Fitting a nanobody to a DUF1433 domain from Bacillus

The site on this Bacillus DUF1433 domain-containing protein posed a problem of mixed chemistry. Its strands carried acidic and basic side chains close to hydrophobic ones, so a binder had to cover nonpolar surface without burying charges unpaired. All structures and outcomes here were computed, each effect being a model's assessment of the interface that no experiment has confirmed.

Target: MKLESDKKERVKDKEQFLVIEAREHMEQYIKEGYKSIEQIDFSSEYDIDPTGGVEVRGYLNNDRDKKFSGIYDPTNKKIGVALVDAKEK

Starting nanobody: QVQLVESGGGLVQPGGSLRLSCAASGFTISNAAIGWYRQAPGKQRELVARFRSDDRIMYADSVKGRFTISGDNAKNTVYLQMNSLKPEDTAVYYCNARIWDDDTGKYTGNYWGQGTQVTVSS

Modelled complex:
Amino acid sequence: MKLESDKKERVKDKEQFLVIEAREHMEQYIKEGYKSIEQIDFSSEYDIDPTGGVEVRGYLNNDRDKKFSGIYDPTNKKIGVALVDAKEK
Amino acid sequence: QVQLVESGGGLVQPGGSLRLSCAASGFTISNAAIGWYRQAPGKQRELVARFRSDDRIMYADSVKGRFTISGDNAKNTVYLQMNSLKPEDTAVYYCNARIWDDDTGKYTGNYWGQGTQVTVSS
Repeated sequence: MKLESDKKERVKDKEQFLVIEAREHMEQYIKEGYKSIEQIDFSSEYDIDPTGGVEVRGYLNNDRDKKFSGIYDPTNKKIGVALVDAKEK
Repeated sequence: QVQLVESGGGLVQPGGSLRLSCAASGFTISNAAIGWYRQAPGKQRELVARFRSDDRIMYADSVKGRFTISGDNAKNTVYLQMNSLKPEDTAVYYCNARIWDDDTGKYTGNYWGQGTQVTVSS
């Protein structure tokens, strides 16, 4: 059996895939649900919620005061919780 | 020695209110990422409200405007004020904490309370 380092590498690879998936769904969620979205910039930081969801964060329209965050539910493949500093459509 | 104890659940009519409490011991809540989660029978546990001392409070869309998370550092307790309750709010409510670890510069651990039942009968 390969060592703990190989297991750790596999977990990191799966987690990074989930982060990419979360960012894609969050981008779609923001663009579909909110007005005046010209640019979405994701922070490199992310978090794994205790439920297993992936939290992604960032800024809108090059404005540090227009923040967003959302938690992607990989089981249902949707954004379950979001906070977006923009007007809803 | 980390412990979270929820209380304040019960049976309530639609439109009613409840206040849940999460009493923490073995760590200081100001040093933790704390949130409320719920699980209805046959469903996955879901985030309801998450308090973070360093940024913003997040609420599930289904509870926005009705539920409020708050904390009392002196009592080392986090609360969930639940107003305008609906039958779909029926669930076991859990408190969760991840504790800041100075050695790693990250929140670590994953501690759950035993849960408190909230039943909204229609």

Residues are numbered sequentially along each chain, not by an antibody scheme. Each mutant was compared with the template, the best design up to that point.

1. R50G, in CDR2, was predicted to be strongly deleterious. The binder's Arg50 had formed salt bridges with the target's Asp49 and Glu55, and with glycine no reliable pose emerged. Removing the side chain probably left these acids without a partner.

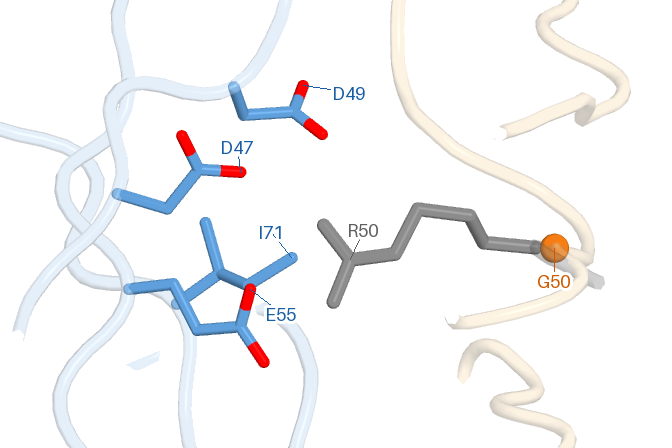
R50G laid onto the template's pose near target Asp47, Asp49, Glu55 and Ile71, with the old side chain gray, the new orange and the target blue. Throughout, dashed lines are the polar contacts of just the one model drawn; only those that persist from model to model count as bonds in the text.

2. R50W was far inferior by the score. The model could not place this mutant confidently. Tryptophan offered bulk but no charge to the target's Asp49 and Glu55, suggesting that filling the space was not enough.

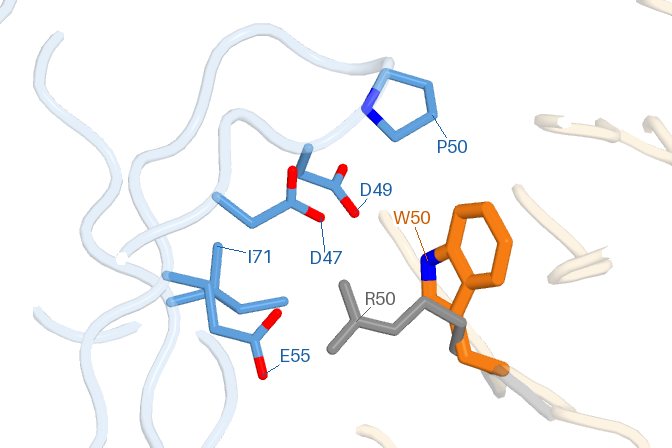
R50W overlaid on the template's pose, with target Asp49, Pro50 and Glu55.

3. R56H and Y59R, both in CDR2, had a positive predicted effect. His56 gave up arginine's salt bridge to target Asp85, kept the packing on Leu83 and hydrogen-bonded to Ser69. Where Tyr59 had only grazed target Val81, Arg59 made a backbone-to-backbone hydrogen bond with Ala82. The binder's Asp61 also gained a hydrogen bond to target Tyr29. Neither mutation could be credited alone, and both entered the template.

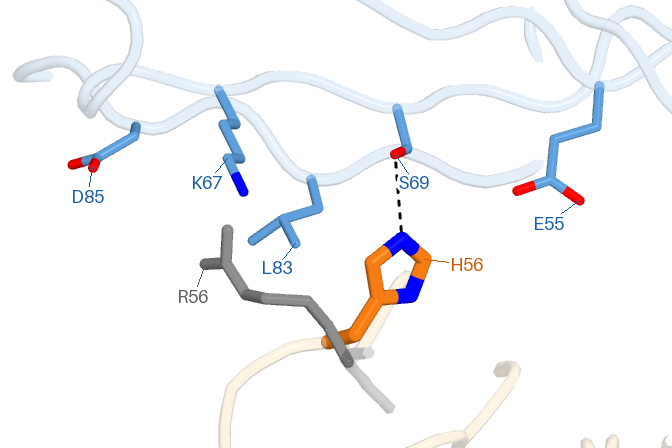
R56H beside target Ser69, Leu83 and Asp85.

4. I57D, in CDR2, had a strongly negative predicted effect. Ile57 had only brushed the target's Ala82 and Leu83, yet with aspartate the binder's His56 lost its bond to Ser69 and its Met58 came off Leu83. Isoleucine may have been supporting its neighbours, a job ill suited to a small charged residue.

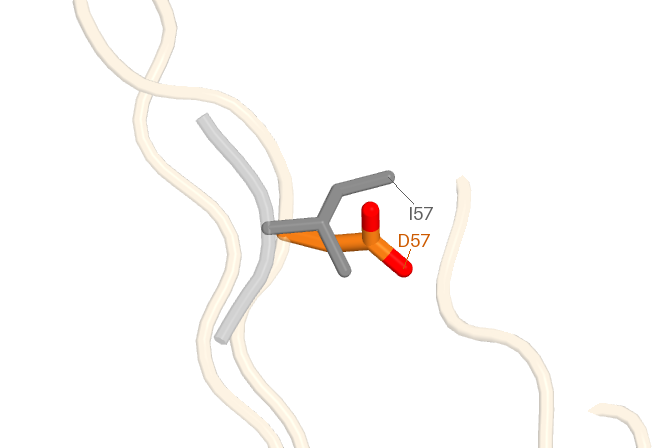
I57D, with no target residue near enough to be drawn.

5. R52F, S53D and M58L, all in CDR2, were together predicted to be beneficial. Arg52 had paired with target Glu55 but sat near the like-charged Arg57; Phe52 instead packed against Arg57, Ser69 and Leu83. Asp53 formed a salt bridge with target Lys67, where serine had made no lasting contact. Leu58 kept much of methionine's packing, while His56 lost its hydrogen bond. Better charge matching plausibly contributed, and all three were carried forward.

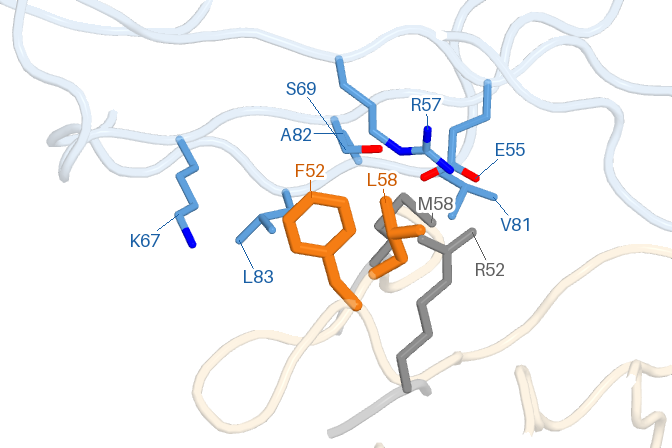
M58L and R52F among target Glu55, Arg57, Ser69, Val81 and Leu83.

6. R50G, I57S and R59W, all in CDR2, were far inferior by the score. No dependable pose remained. Glycine again removed the bridges to target Asp49 and Glu55, which might have sufficed, so little could be learned about the other two mutations.

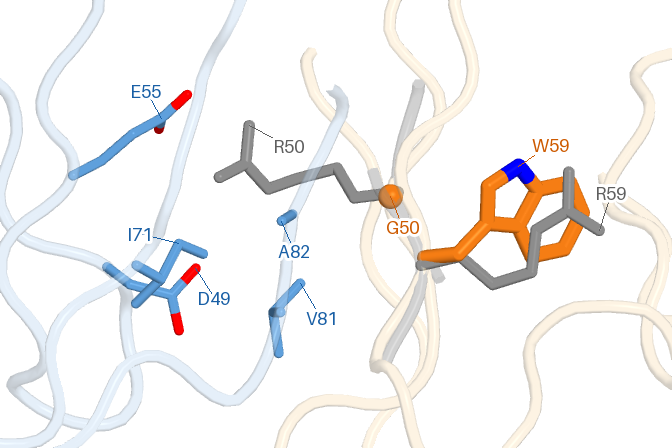
R50G and R59W overlaid on the template's pose, with target Asp49, Glu55, Val81 and Ala82.

7. For I57H with L58I, the predicted effect was strongly negative. Leu58 had lain against the target's Ser69, Val81, Ala82 and Leu83, but the mutant's placement was uncertain. Isoleucine's branch near the backbone may have fitted poorly, or histidine may have been a poor substitute for Ile57.

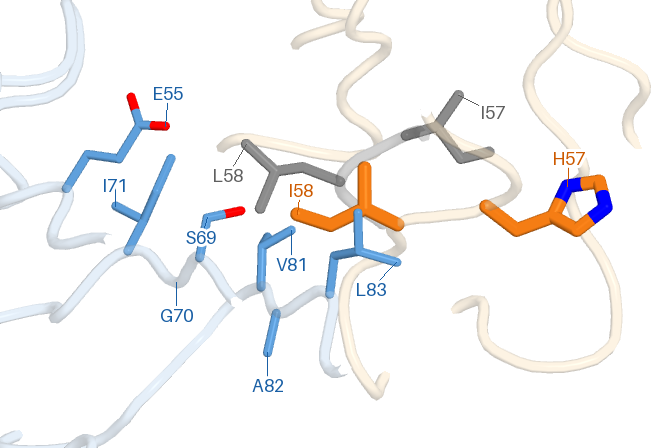
L58I and I57H near target Ser69, Ile71, Val81, Ala82 and Leu83.

8. F52W with I57Y was predicted to be highly deleterious. Both introduced larger rings, and the model found no convincing arrangement. Tryptophan may have crowded target Arg57, Ser69 and Leu83, where phenylalanine had fitted, though the loss of Ile57 was an equally possible cause.

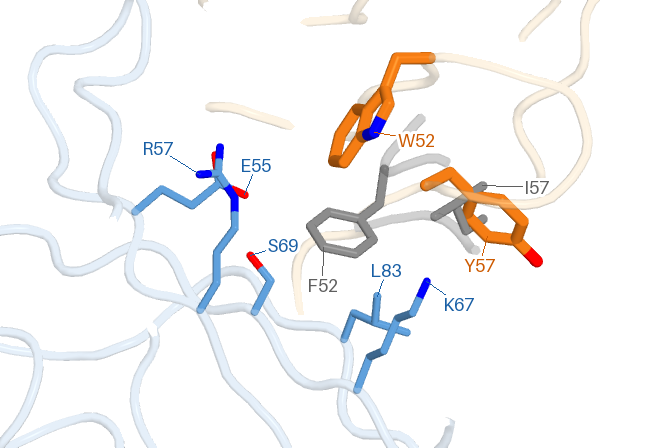
F52W and I57Y overlaid on the template's pose, with target Arg57, Ser69 and Leu83.

9. A33L, in CDR1, was superior by the score and joined the template. Neither alanine nor leucine touched the target consistently. Elsewhere, the binder's Leu58 gained packing on target Ile71, and Arg50 lost its bridge to Asp49 while keeping Glu55. The benefit was presumably indirect; the contacts did not clearly explain it.

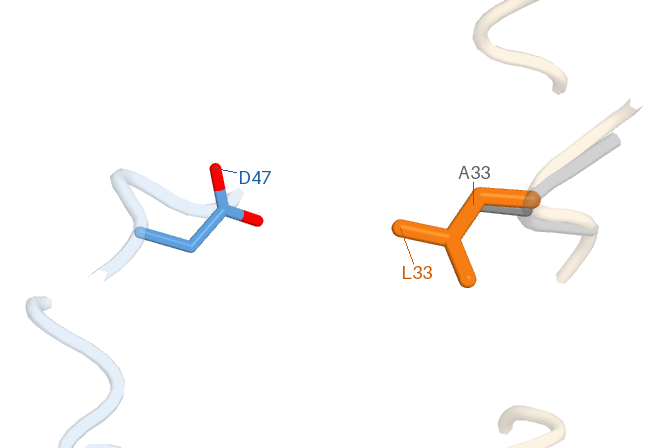
A33L near target Asp47.

10. R50F, L58M and N96S together had a strongly negative predicted effect. Arg50 had paired with target Glu55, Leu58 had covered Ser69, Ile71 and Val81, and Asn96 in CDR3 had rested on Pro50. The mutant lacked a trustworthy pose. Since earlier templates had tolerated Met58, suspicion fell on the other two, especially the lost charge.

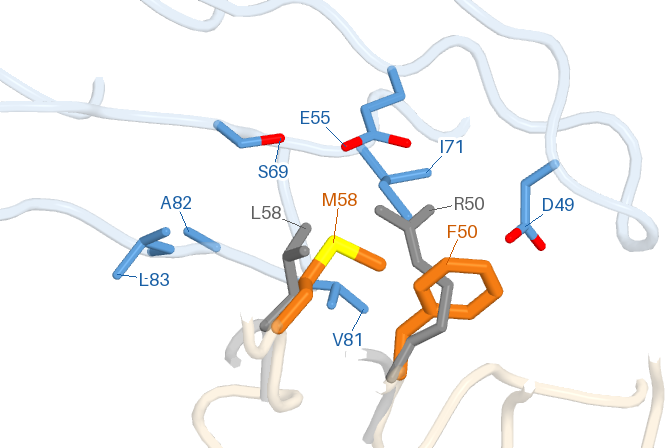
L58M and R50F overlaid on the template's pose, with target Asp49, Glu55, Ile71 and Val81.

11. F52L, I57L and the CDR3 mutation N110I were far inferior by the score. Leu52 kept only target Ser69, losing the ring's packing on Arg57 and Leu83. Binder positions 57 and 110 still just skimmed target Leu83 and Pro50, respectively. Reduced coverage at 52 was the visible change, though not a proven cause.

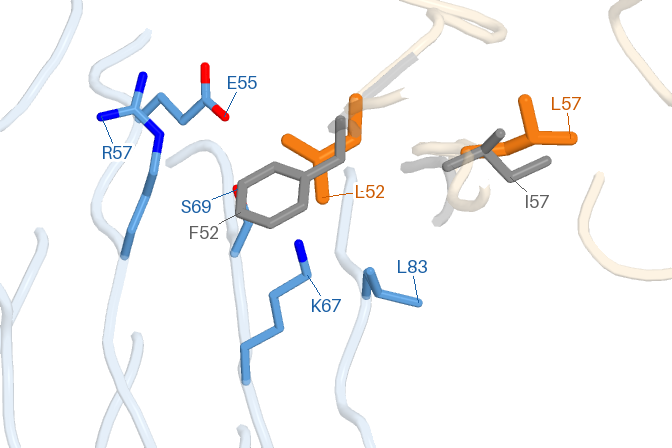
F52L and I57L near target Arg57, Ser69 and Leu83.

12. L33K, R50K and I57M were predicted to be deleterious. Lys33 gained a salt bridge to target Asp47, Lys50 paired with both Asp49 and Glu55, and Met57 remained marginal. However, the binder's Arg59 lost its backbone bond to Ala82, and its Asp61 left Tyr29. The extra ion pairs apparently did not compensate.

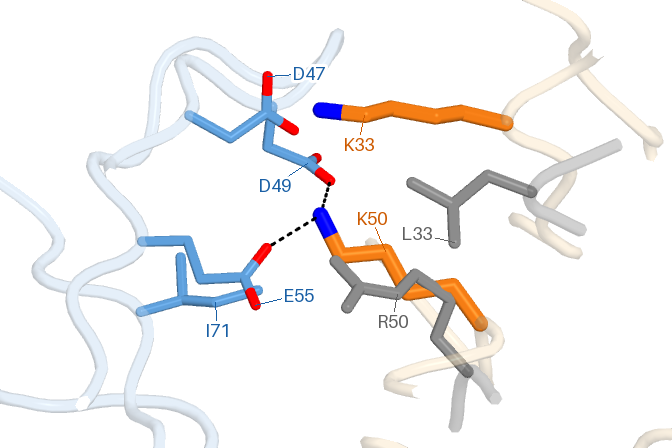
R50K and L33K facing target Asp47, Asp49 and Glu55.

13. The predicted effect of D53L with I57L was strongly negative. Leu53 could not replace the salt bridge to target Lys67 and only grazed Arg57, while Leu57 made no stable contact. The binder's Phe52 also came off Leu83, and Arg59 lost its bond to Ala82. Either mutation could have loosened CDR2.

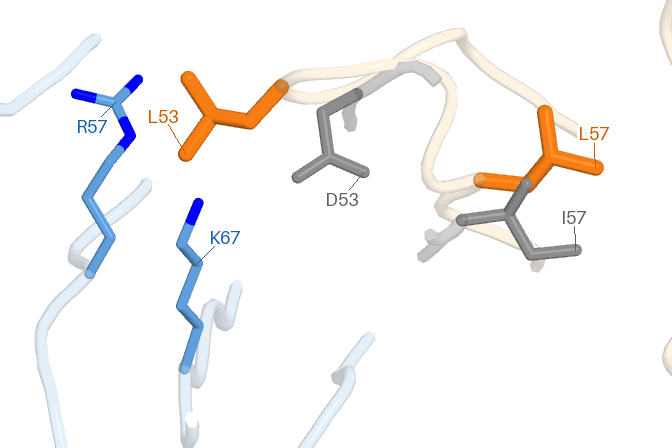
D53L and I57L near target Arg57 and Lys67.

14. R59W, on its own, was inferior by the score. Tryptophan kept the backbone hydrogen bond with target Ala82, and no other contact changed, leaving the decline unexplained.

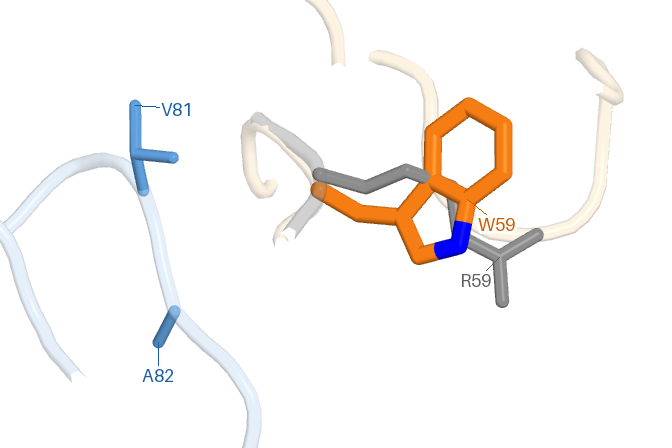
R59W beside target Val81 and Ala82.

15. N96Q, in CDR3, was predicted to be severely deleterious. Asparagine had packed on the target's Pro50, and one extra methylene left the model unsure of the pose. The fit there was probably tight.

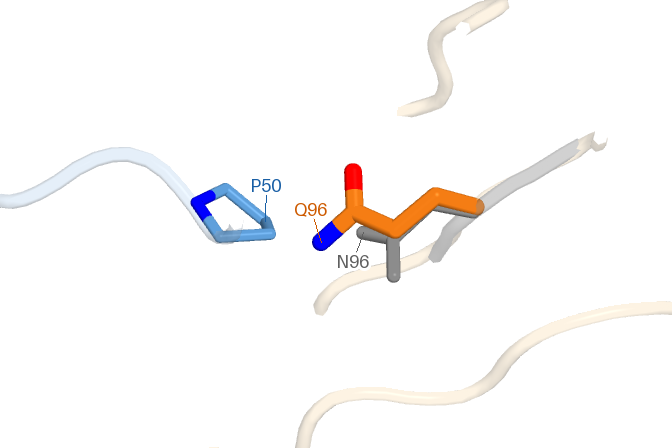
N96Q overlaid on the template's pose beside target Pro50.

16. L58T had a strongly negative predicted effect. Leucine had spanned the target's Ser69, Ile71 and Val81, whereas threonine yielded no credible pose. A shorter, more polar side chain probably could not cover this largely hydrophobic patch.

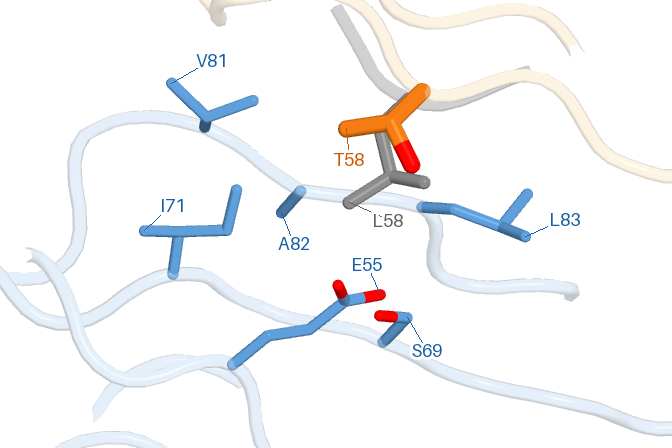
L58T overlaid on the template's pose, with target Ser69, Ile71 and Val81.

The best design overall was mutant 9, carrying A33L, R52F, S53D, R56H, M58L and Y59R. It was far superior to the start by the score, and its interface was predicted with confidence.

Final nanobody: QVQLVESGGGLVQPGGSLRLSCAASGFTISNALIGWYRQAPGKQRELVARFFDDDHILRADSVKGRFTISGDNAKNTVYLQMNSLKPEDTAVYYCNARIWDDDTGKYTGNYWGQGTQVTVSS

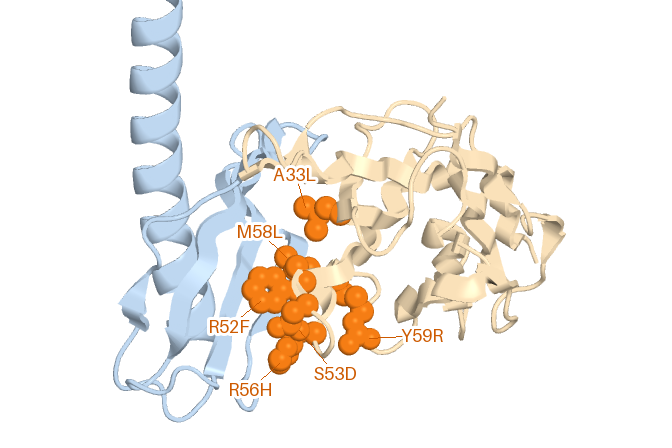
The final complex, with the target pale blue, the binder pale orange and side chains that differ from the start as orange spheres.

The predictions favored a binder that matched this target's charges and covered the nonpolar surface beside them. In CDR2, that meant arginine at 50 facing target Glu55, and leucine or methionine at 58 over Ile71 and Val81. Phenylalanine at 52 against target Arg57 and Leu83, and aspartate at 53 for Lys67, were favored as part of a group. So were His56 on Leu83 and Arg59, whose backbone paired with Ala82. Ile57 and Leu33 appeared to help indirectly.

Around the target's Pro50, the favored design kept a compact Asn96 alongside Tyr37, Trp112 and Arg98, which also paired with target Asp47. The binder's framework added Leu47 on Val81, Asp61 at Tyr29 and Gly80, and Lys64 at Tyr34 and Glu88; of these residues, only Asn96 was varied. The predictions argued against an uncharged residue at 50, replacing Ile57, a short polar residue at 58, tryptophan at 59 and a longer side chain at 96.